The target is a toxin from Alphaproteobacteria.

Target sequence: MKTAVLSPLAQSDLDDIWSHSVSEWGVRRTSNYVVAIRDAIAQLADTPLIAKDCGDIKPGHRKYGVGSHVVFFKVTPDGIDIVRILHQRMDAGRHLV

Starting minibinder: DKREKIVEFIIRMYSKFQKKIKARKDKDSKETKKLYKKEMKKMWKMLLNPEELEKELEEEEEQ

Here is the predicted structure of the unmutated complex.
Amino acid sequence: MKTAVLSPLAQSDLDDIWSHSVSEWGVRRTSNYVVAIRDAIAQLADTPLIAKDCGDIKPGHRKYGVGSHVVFFKVTPDGIDIVRILHQRMDAGRHLV
Amino acid sequence: DKREKIVEFIIRMYSKFQKKIKARKDKDSKETKKLYKKEMKKMWKMLLNPEELEKELEEEEEQ
């Protein structure tokens, strides 16, 4: 079984996504949105090569878009480590550090 | 549909913890923010753990 582990920063990213989206869309639409992110993460843990290599931004990292966000992660022996979940318009070079 | 069950579970879980937050008359807002982050962390970890999530969904159906 492959696992996905959230970094502390990725957990904060999800908290921010939740609070902003609940304020804008309400709980039901936001819940659907975060389930889509969860499903994408499960897919990445199982088949990480569907994601693009973004080693030019940070070595060993891959990126995968879901909705308006991009999931940045590293492959591990047991699955993946989620590094950040950033809005697609954010500068990844500034935020992946 | 399992996807819809997961969505409903999140809605119920969030509602329950919002009631906990509302019930607090905590003069230290830092403590309330810490509780919020702790509950959200628990929710995210559960969503990413298929075995734990499945167990929680089954327990709710039995009630």

All structures and binding outcomes here are computed predictions, not measurements.

## Mutant 1

The edit p.Glu51Phe replaces a helix 3 glutamate resting against the target's Met1. Engineered into the starting design, it preserves predicted binding. The ring only grazes Met1, suggesting that this chain end offers little to grip. The starting design remains the best so far.

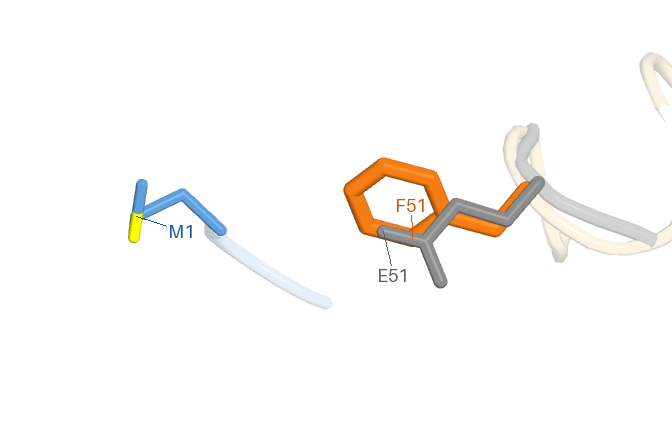
Close-up of p.Glu51Phe by target Met1, with the old side chain gray, the new one orange and target residues blue. Dashes in these pictures mark polar contacts in a single prediction; a bond that most other predictions lack is treated as absent in the text.

## Mutant 2

Consider p.Glu8Ser/p.Lys41Pro. Glu8 in helix 1 forms a salt bridge with target Arg28, and Lys41 in helix 2 lies against target Gln11. The pair hurts predicted binding and is dropped. Ser8 loses the bridge and Pro41 hardly reaches Gln11. Proline may also distort the helix, though the two effects are not separated.

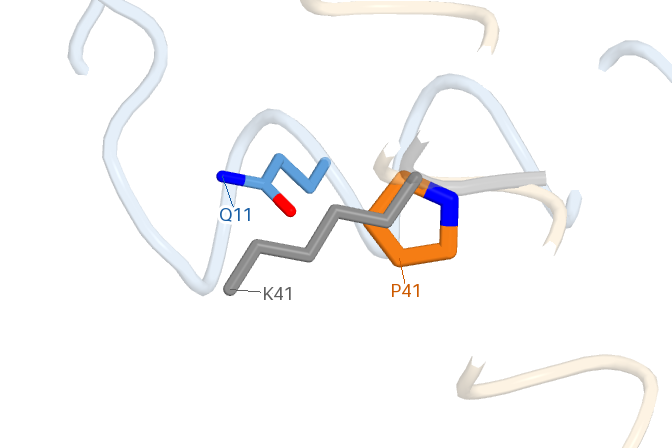
Close-up of p.Lys41Pro with target Gln11.

## Mutant 3

In p.Tyr36Phe/p.Glu56Gly, the helix 2 tyrosine skims target Trp18 and Ser19, while the helix 3 glutamate has no lasting contact. Introducing both leaves predicted affinity about unchanged, and neither is kept. Phe36 settles against Trp18 as the binder's Trp44 lets go of it, perhaps an even trade.

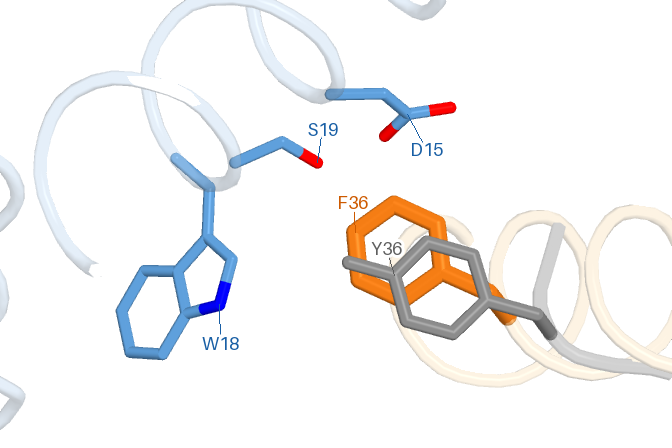
Close-up of p.Tyr36Phe with target Asp15, Trp18 and Ser19.

## Mutant 4

The edits p.Arg3Lys/p.Glu51Arg revisit the Met1 contact and alter Arg3 in helix 1, which hydrogen-bonds to the backbone of target Asn32 and leans on Val35. Together they preserve modelled binding and are not adopted. Lys3 keeps only the Val35 contact and Arg51 leaves Met1, so neither lost interaction appears essential.

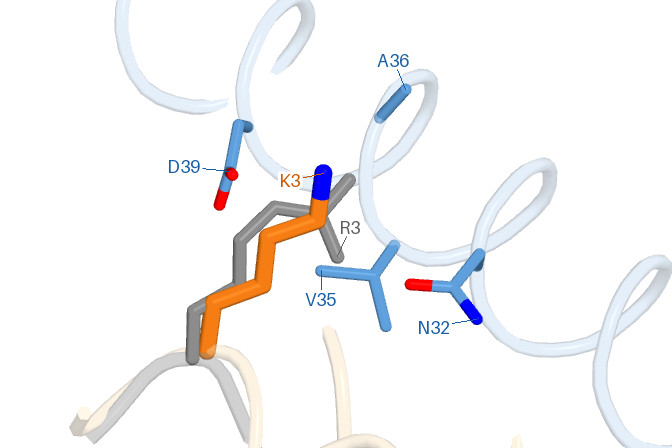
Close-up of p.Arg3Lys with target Asn32, Val35 and Asp39.

## Mutant 5

Next is p.Leu47Asn, in helix 2, where the leucine's backbone hydrogen-bonds to target Arg38. It severely hurts predicted binding and is discarded. Asn47 keeps that bond and adds packing against Arg38, so local contacts do not explain the loss. Farther off, the binder's Arg3 and Glu8 lose their polar links to the target. A polar, poorly helix-forming residue here may unsettle how the helices sit together.

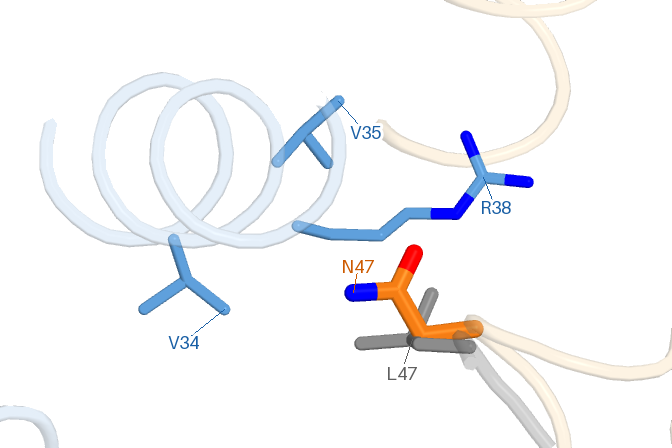
Close-up of p.Leu47Asn with target Val34, Val35 and Arg38.

## Mutant 6

Here p.Arg3Lys stands alone, replacing the arginine that touches target Asn32 and Val35. Predicted affinity stays about the same, and Arg3 is retained. Lysine again holds Val35 without the Asn32 hydrogen bond, supporting the idea that this bond is dispensable.

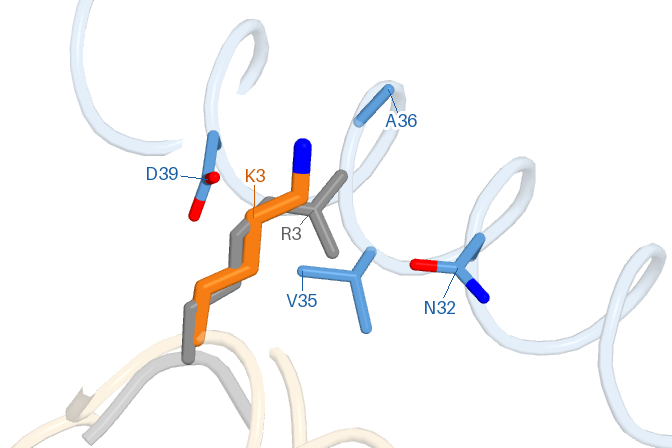
Close-up of p.Arg3Lys with target Asn32, Val35 and Asp39.

## Mutant 7

The edits p.Tyr14His/p.Met43Leu change two neighbors of target Trp18, one each in helices 1 and 2; Tyr14 also touches target Val27. Engineered into the best design so far, they preserve predicted binding and are not kept. Leu43 loses contact, while His14 gives up Val27 but both touches and hydrogen-bonds to Trp18, which may compensate.

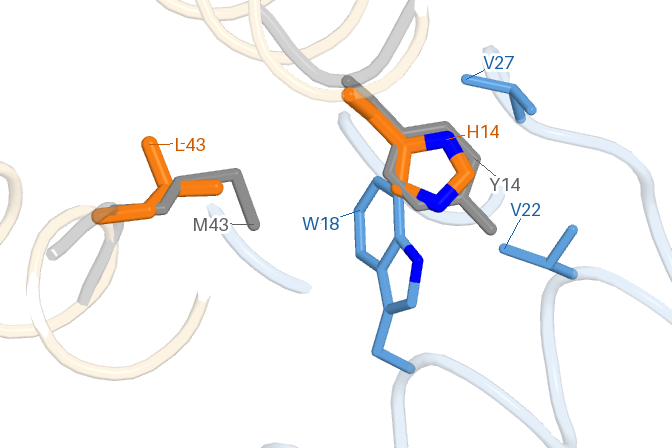
Close-up of p.Tyr14His/p.Met43Leu with target Trp18, Val22 and Val27.

## Mutant 8

Take p.Tyr14Arg/p.Leu47Asp, which puts charges in place of the ring beside target Trp18 and Val27 and the leucine beside target Arg38. It badly hurts predicted binding and is rejected. The model cannot place this binder reliably, so its contacts are unknown. Either edit could be responsible, although Asp47 echoes the earlier trouble with a small polar residue there.

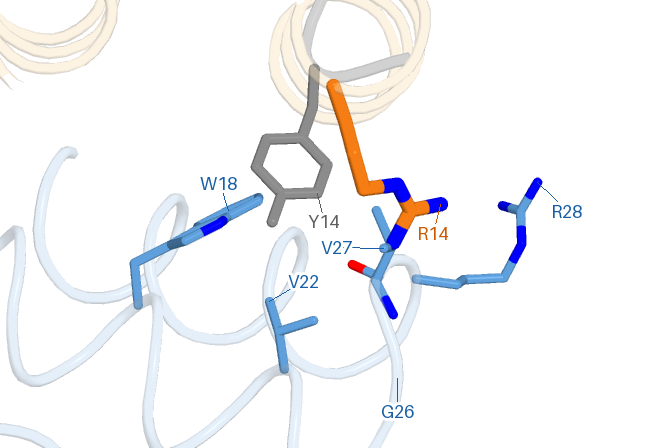
Close-up of p.Tyr14Arg, overlaid on the earlier design's pose, with target Trp18, Val22 and Val27.

## Mutant 9

In p.Ile6Ser/p.Glu8Tyr, both in helix 1, the isoleucine brushes target Val35 and Arg38 and the glutamate pairs with target Arg28. Introducing them leaves computed affinity much as it was, so they are set aside. Ser6 meets Val35 and hydrogen-bonds to Arg38, while Tyr8 finds no steady partner. Either the new bond offsets the lost bridge or the bridge matters little, which casts suspicion on the proline in mutant 2.

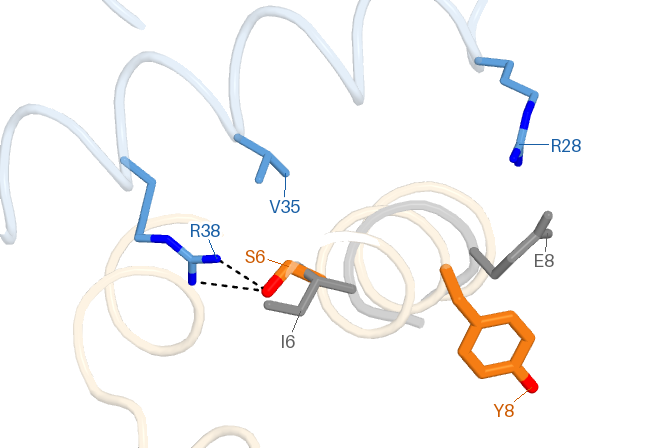
Close-up of p.Ile6Ser/p.Glu8Tyr with target Arg28, Val35 and Arg38.

## Mutant 10

The edits p.Glu4Gly/p.Ile11Val remove helix 1's other salt bridge to target Arg28 and shorten a side chain lying against Val27 and Arg28. They preserve predicted binding and are not carried forward. Gly4 makes no lasting contact, but Val11 keeps both partners. The binder's Glu8 probably suffices for Arg28.

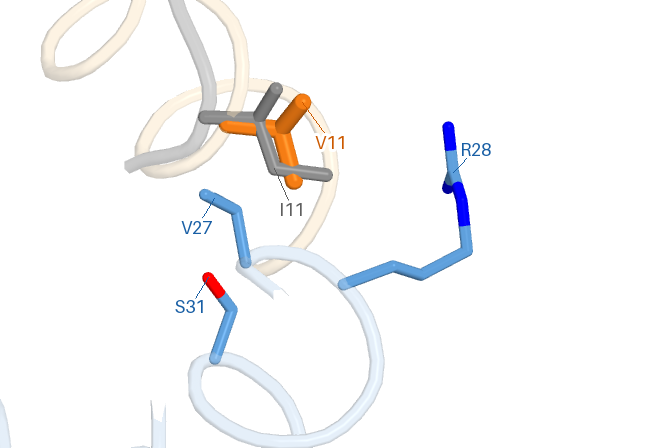
Close-up of p.Ile11Val with target Val27, Arg28 and Ser31.

## Mutant 11

Now consider p.Glu39Phe, at a helix 2 position with no steady hold on the target. It helps predicted binding and gives a new best design so far. Phe39 lies against target Trp18, whose broad indole ring likely suits an aromatic neighbor better than a carboxylate.

The surroundings shift too. The binder's Tyr14 reaches target Val22 and its Tyr36 engages target Asp15, while its Trp44 releases Asp15 and Trp18 and its Lys41 leaves Gln11.

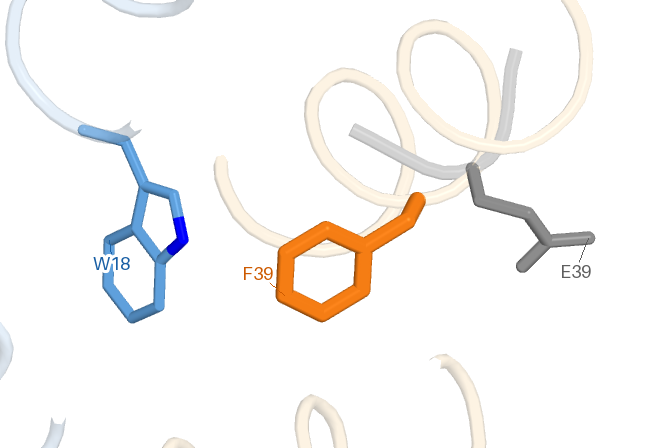
Close-up of p.Glu39Phe with target Trp18.

## Mutant 12

The edit p.Leu48Lys replaces a helix 2 leucine nestled against target Leu6 and Ile41. Introducing it into the Phe39 design decreases predicted affinity, so leucine stays. Lys48 merely grazes target Ala4, and the binder's Trp44 also loses Leu6. A charged side chain seems ill-suited to this hydrophobic patch.

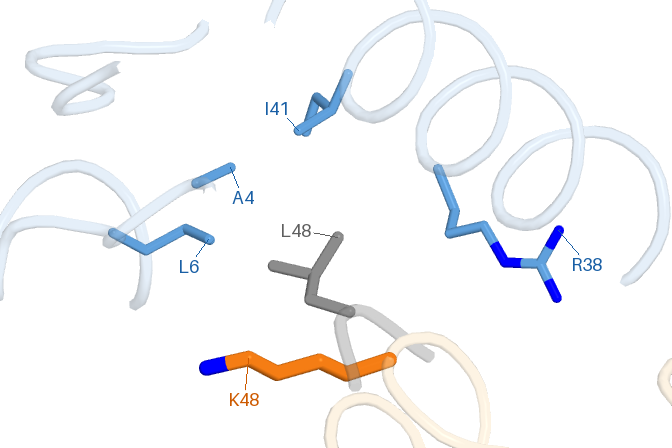
Close-up of p.Leu48Lys with target Ala4, Leu6, Arg38 and Ile41.

## Mutant 13

In p.Val7Leu/p.Tyr14His, both in helix 1, the valine sits among target Ser31, Asn32 and Val35, and the tyrosine covers target Trp18, Val22 and Val27. The pair greatly loosens predicted binding and is dropped. Leu7 loses Val35, His14 loses Val22, and the binder's Trp44 comes away from target Leu6 and Arg38. Leucine may be too bulky for its site. However, His14 was tolerated only in a different background, so it cannot be cleared.

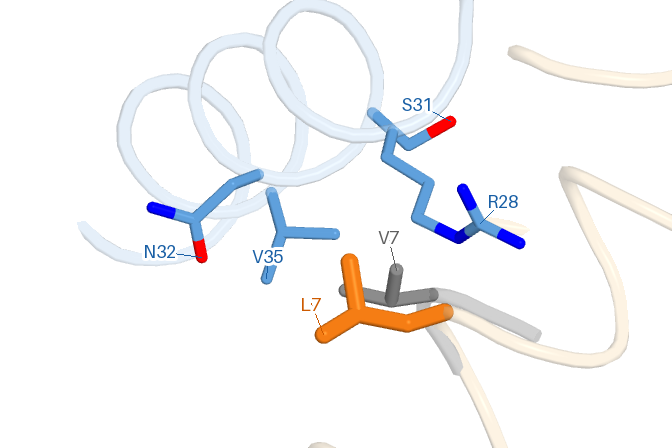
Close-up of p.Val7Leu with target Ser31, Asn32 and Val35.

## Mutant 14

Next comes p.Tyr36Phe/p.Glu62Ala. Tyr36 now hydrogen-bonds to the backbone of target Asp15 and Ser19 and rests on Asp15 and Trp18; Glu62, near the binder's end, has no steady contact. The pair helps predicted binding, and both edits join the best design so far. Phe36 keeps the packing without the hydrogen bonds, and the binder's Met43 gains target Val34. Phe36 made no evident difference in mutant 3, so it may depend on Phe39, or Ala62 may contribute indirectly.

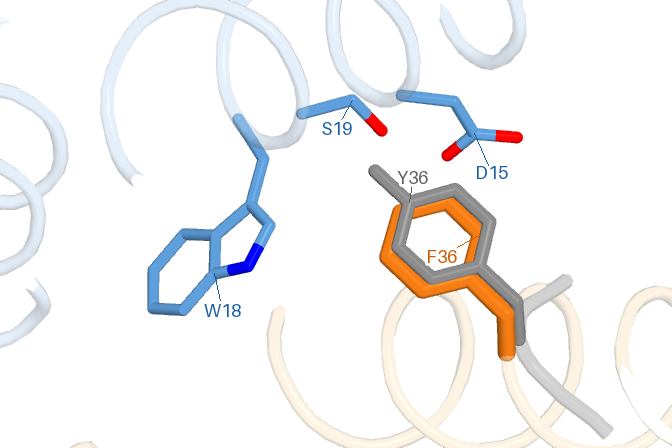
Close-up of p.Tyr36Phe with target Asp15, Trp18 and Ser19.

## Mutant 15

The edits p.Arg3Val/p.Ile11Val shorten two helix 1 residues. Arg3 touches target Asn32 and Val35 and now forms a salt bridge with Asp39, while Ile11 meets target Val27 and Arg28. Introducing both leaves predicted affinity about level, and neither is kept. Val3 scarcely reaches its former partners and Val11 holds only Val27, suggesting that the lost contacts contribute little.

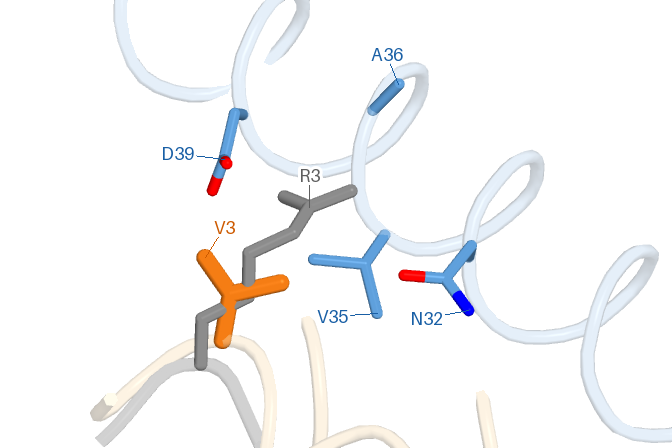
Close-up of p.Arg3Val with target Asn32, Val35 and Asp39.

## Mutant 16

In p.Asp1Ser/p.Ile6Ala, the N-terminal aspartate has no lasting contact and the helix 1 isoleucine just brushes target Val35. Engineered into the best design so far, the pair tightens predicted binding and is kept. Ser1 stays clear of the target and Ala6 only skims Val35 and Arg38, so their own contacts explain little. Nearby, the binder's Val7 regains Val35, lost in mutant 14, and its Arg3 adds a hydrogen bond to Asn32, though its Leu48 loses Ile41. Helix 1 may seat better, but neither edit is tested alone.

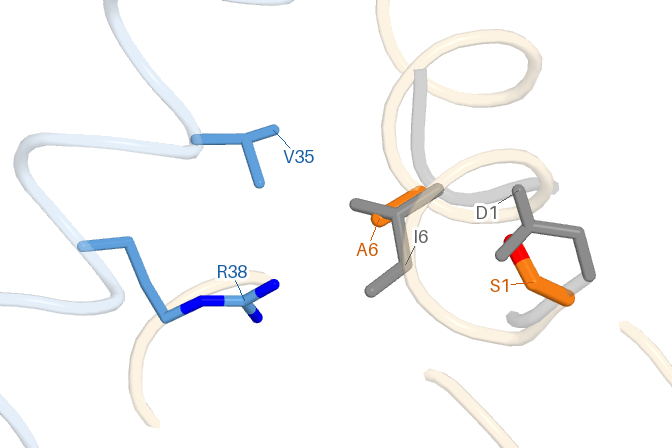
Close-up of p.Asp1Ser/p.Ile6Ala with target Val35 and Arg38.

## The resulting design

The best design overall carries p.Asp1Ser/p.Ile6Ala/p.Tyr36Phe/p.Glu39Phe/p.Glu62Ala. Its interface is modelled with confidence, and its predicted binding is far better than the starting design's.

Final sequence: SKREKAVEFIIRMYSKFQKKIKARKDKDSKETKKLFKKFMKKMWKMLLNPEELEKELEEEEAQ

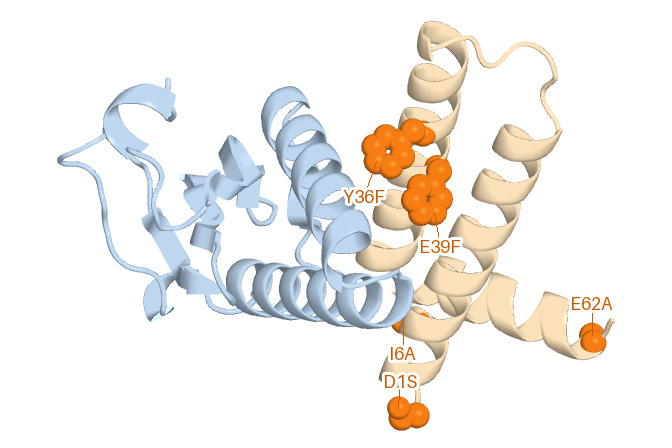
The whole final complex, with the target pale blue, the binder pale orange and side chains differing from the start as orange spheres.

## What the target wants

The predictions favor aromatic and hydrophobic cover around target Trp18, supplied by binder Ile10, Tyr14, Phe36, Phe39, Met40 and Met43. Phe39 is the only gain traced to a single edit. Alongside, binder Trp44 spans target Leu6, Leu14, Val34, Ile37 and Arg38, though it is never varied. Leucine is favored at binder position 47, beside target Arg38, and at 48, against target Leu6.

On helix 1, the predictions favor keeping compact Val7 against target Ser31, Asn32 and Val35, with isoleucine or valine at 11 by target Val27. The polar links from binder positions 3, 4 and 8 look individually negotiable, as does the contact at 51.

They argue against small polar residues at binder position 47 and lysine at 48. More tentatively, since these appear only in pairs, they also disfavor leucine at 7, arginine at 14 and proline within helix 2.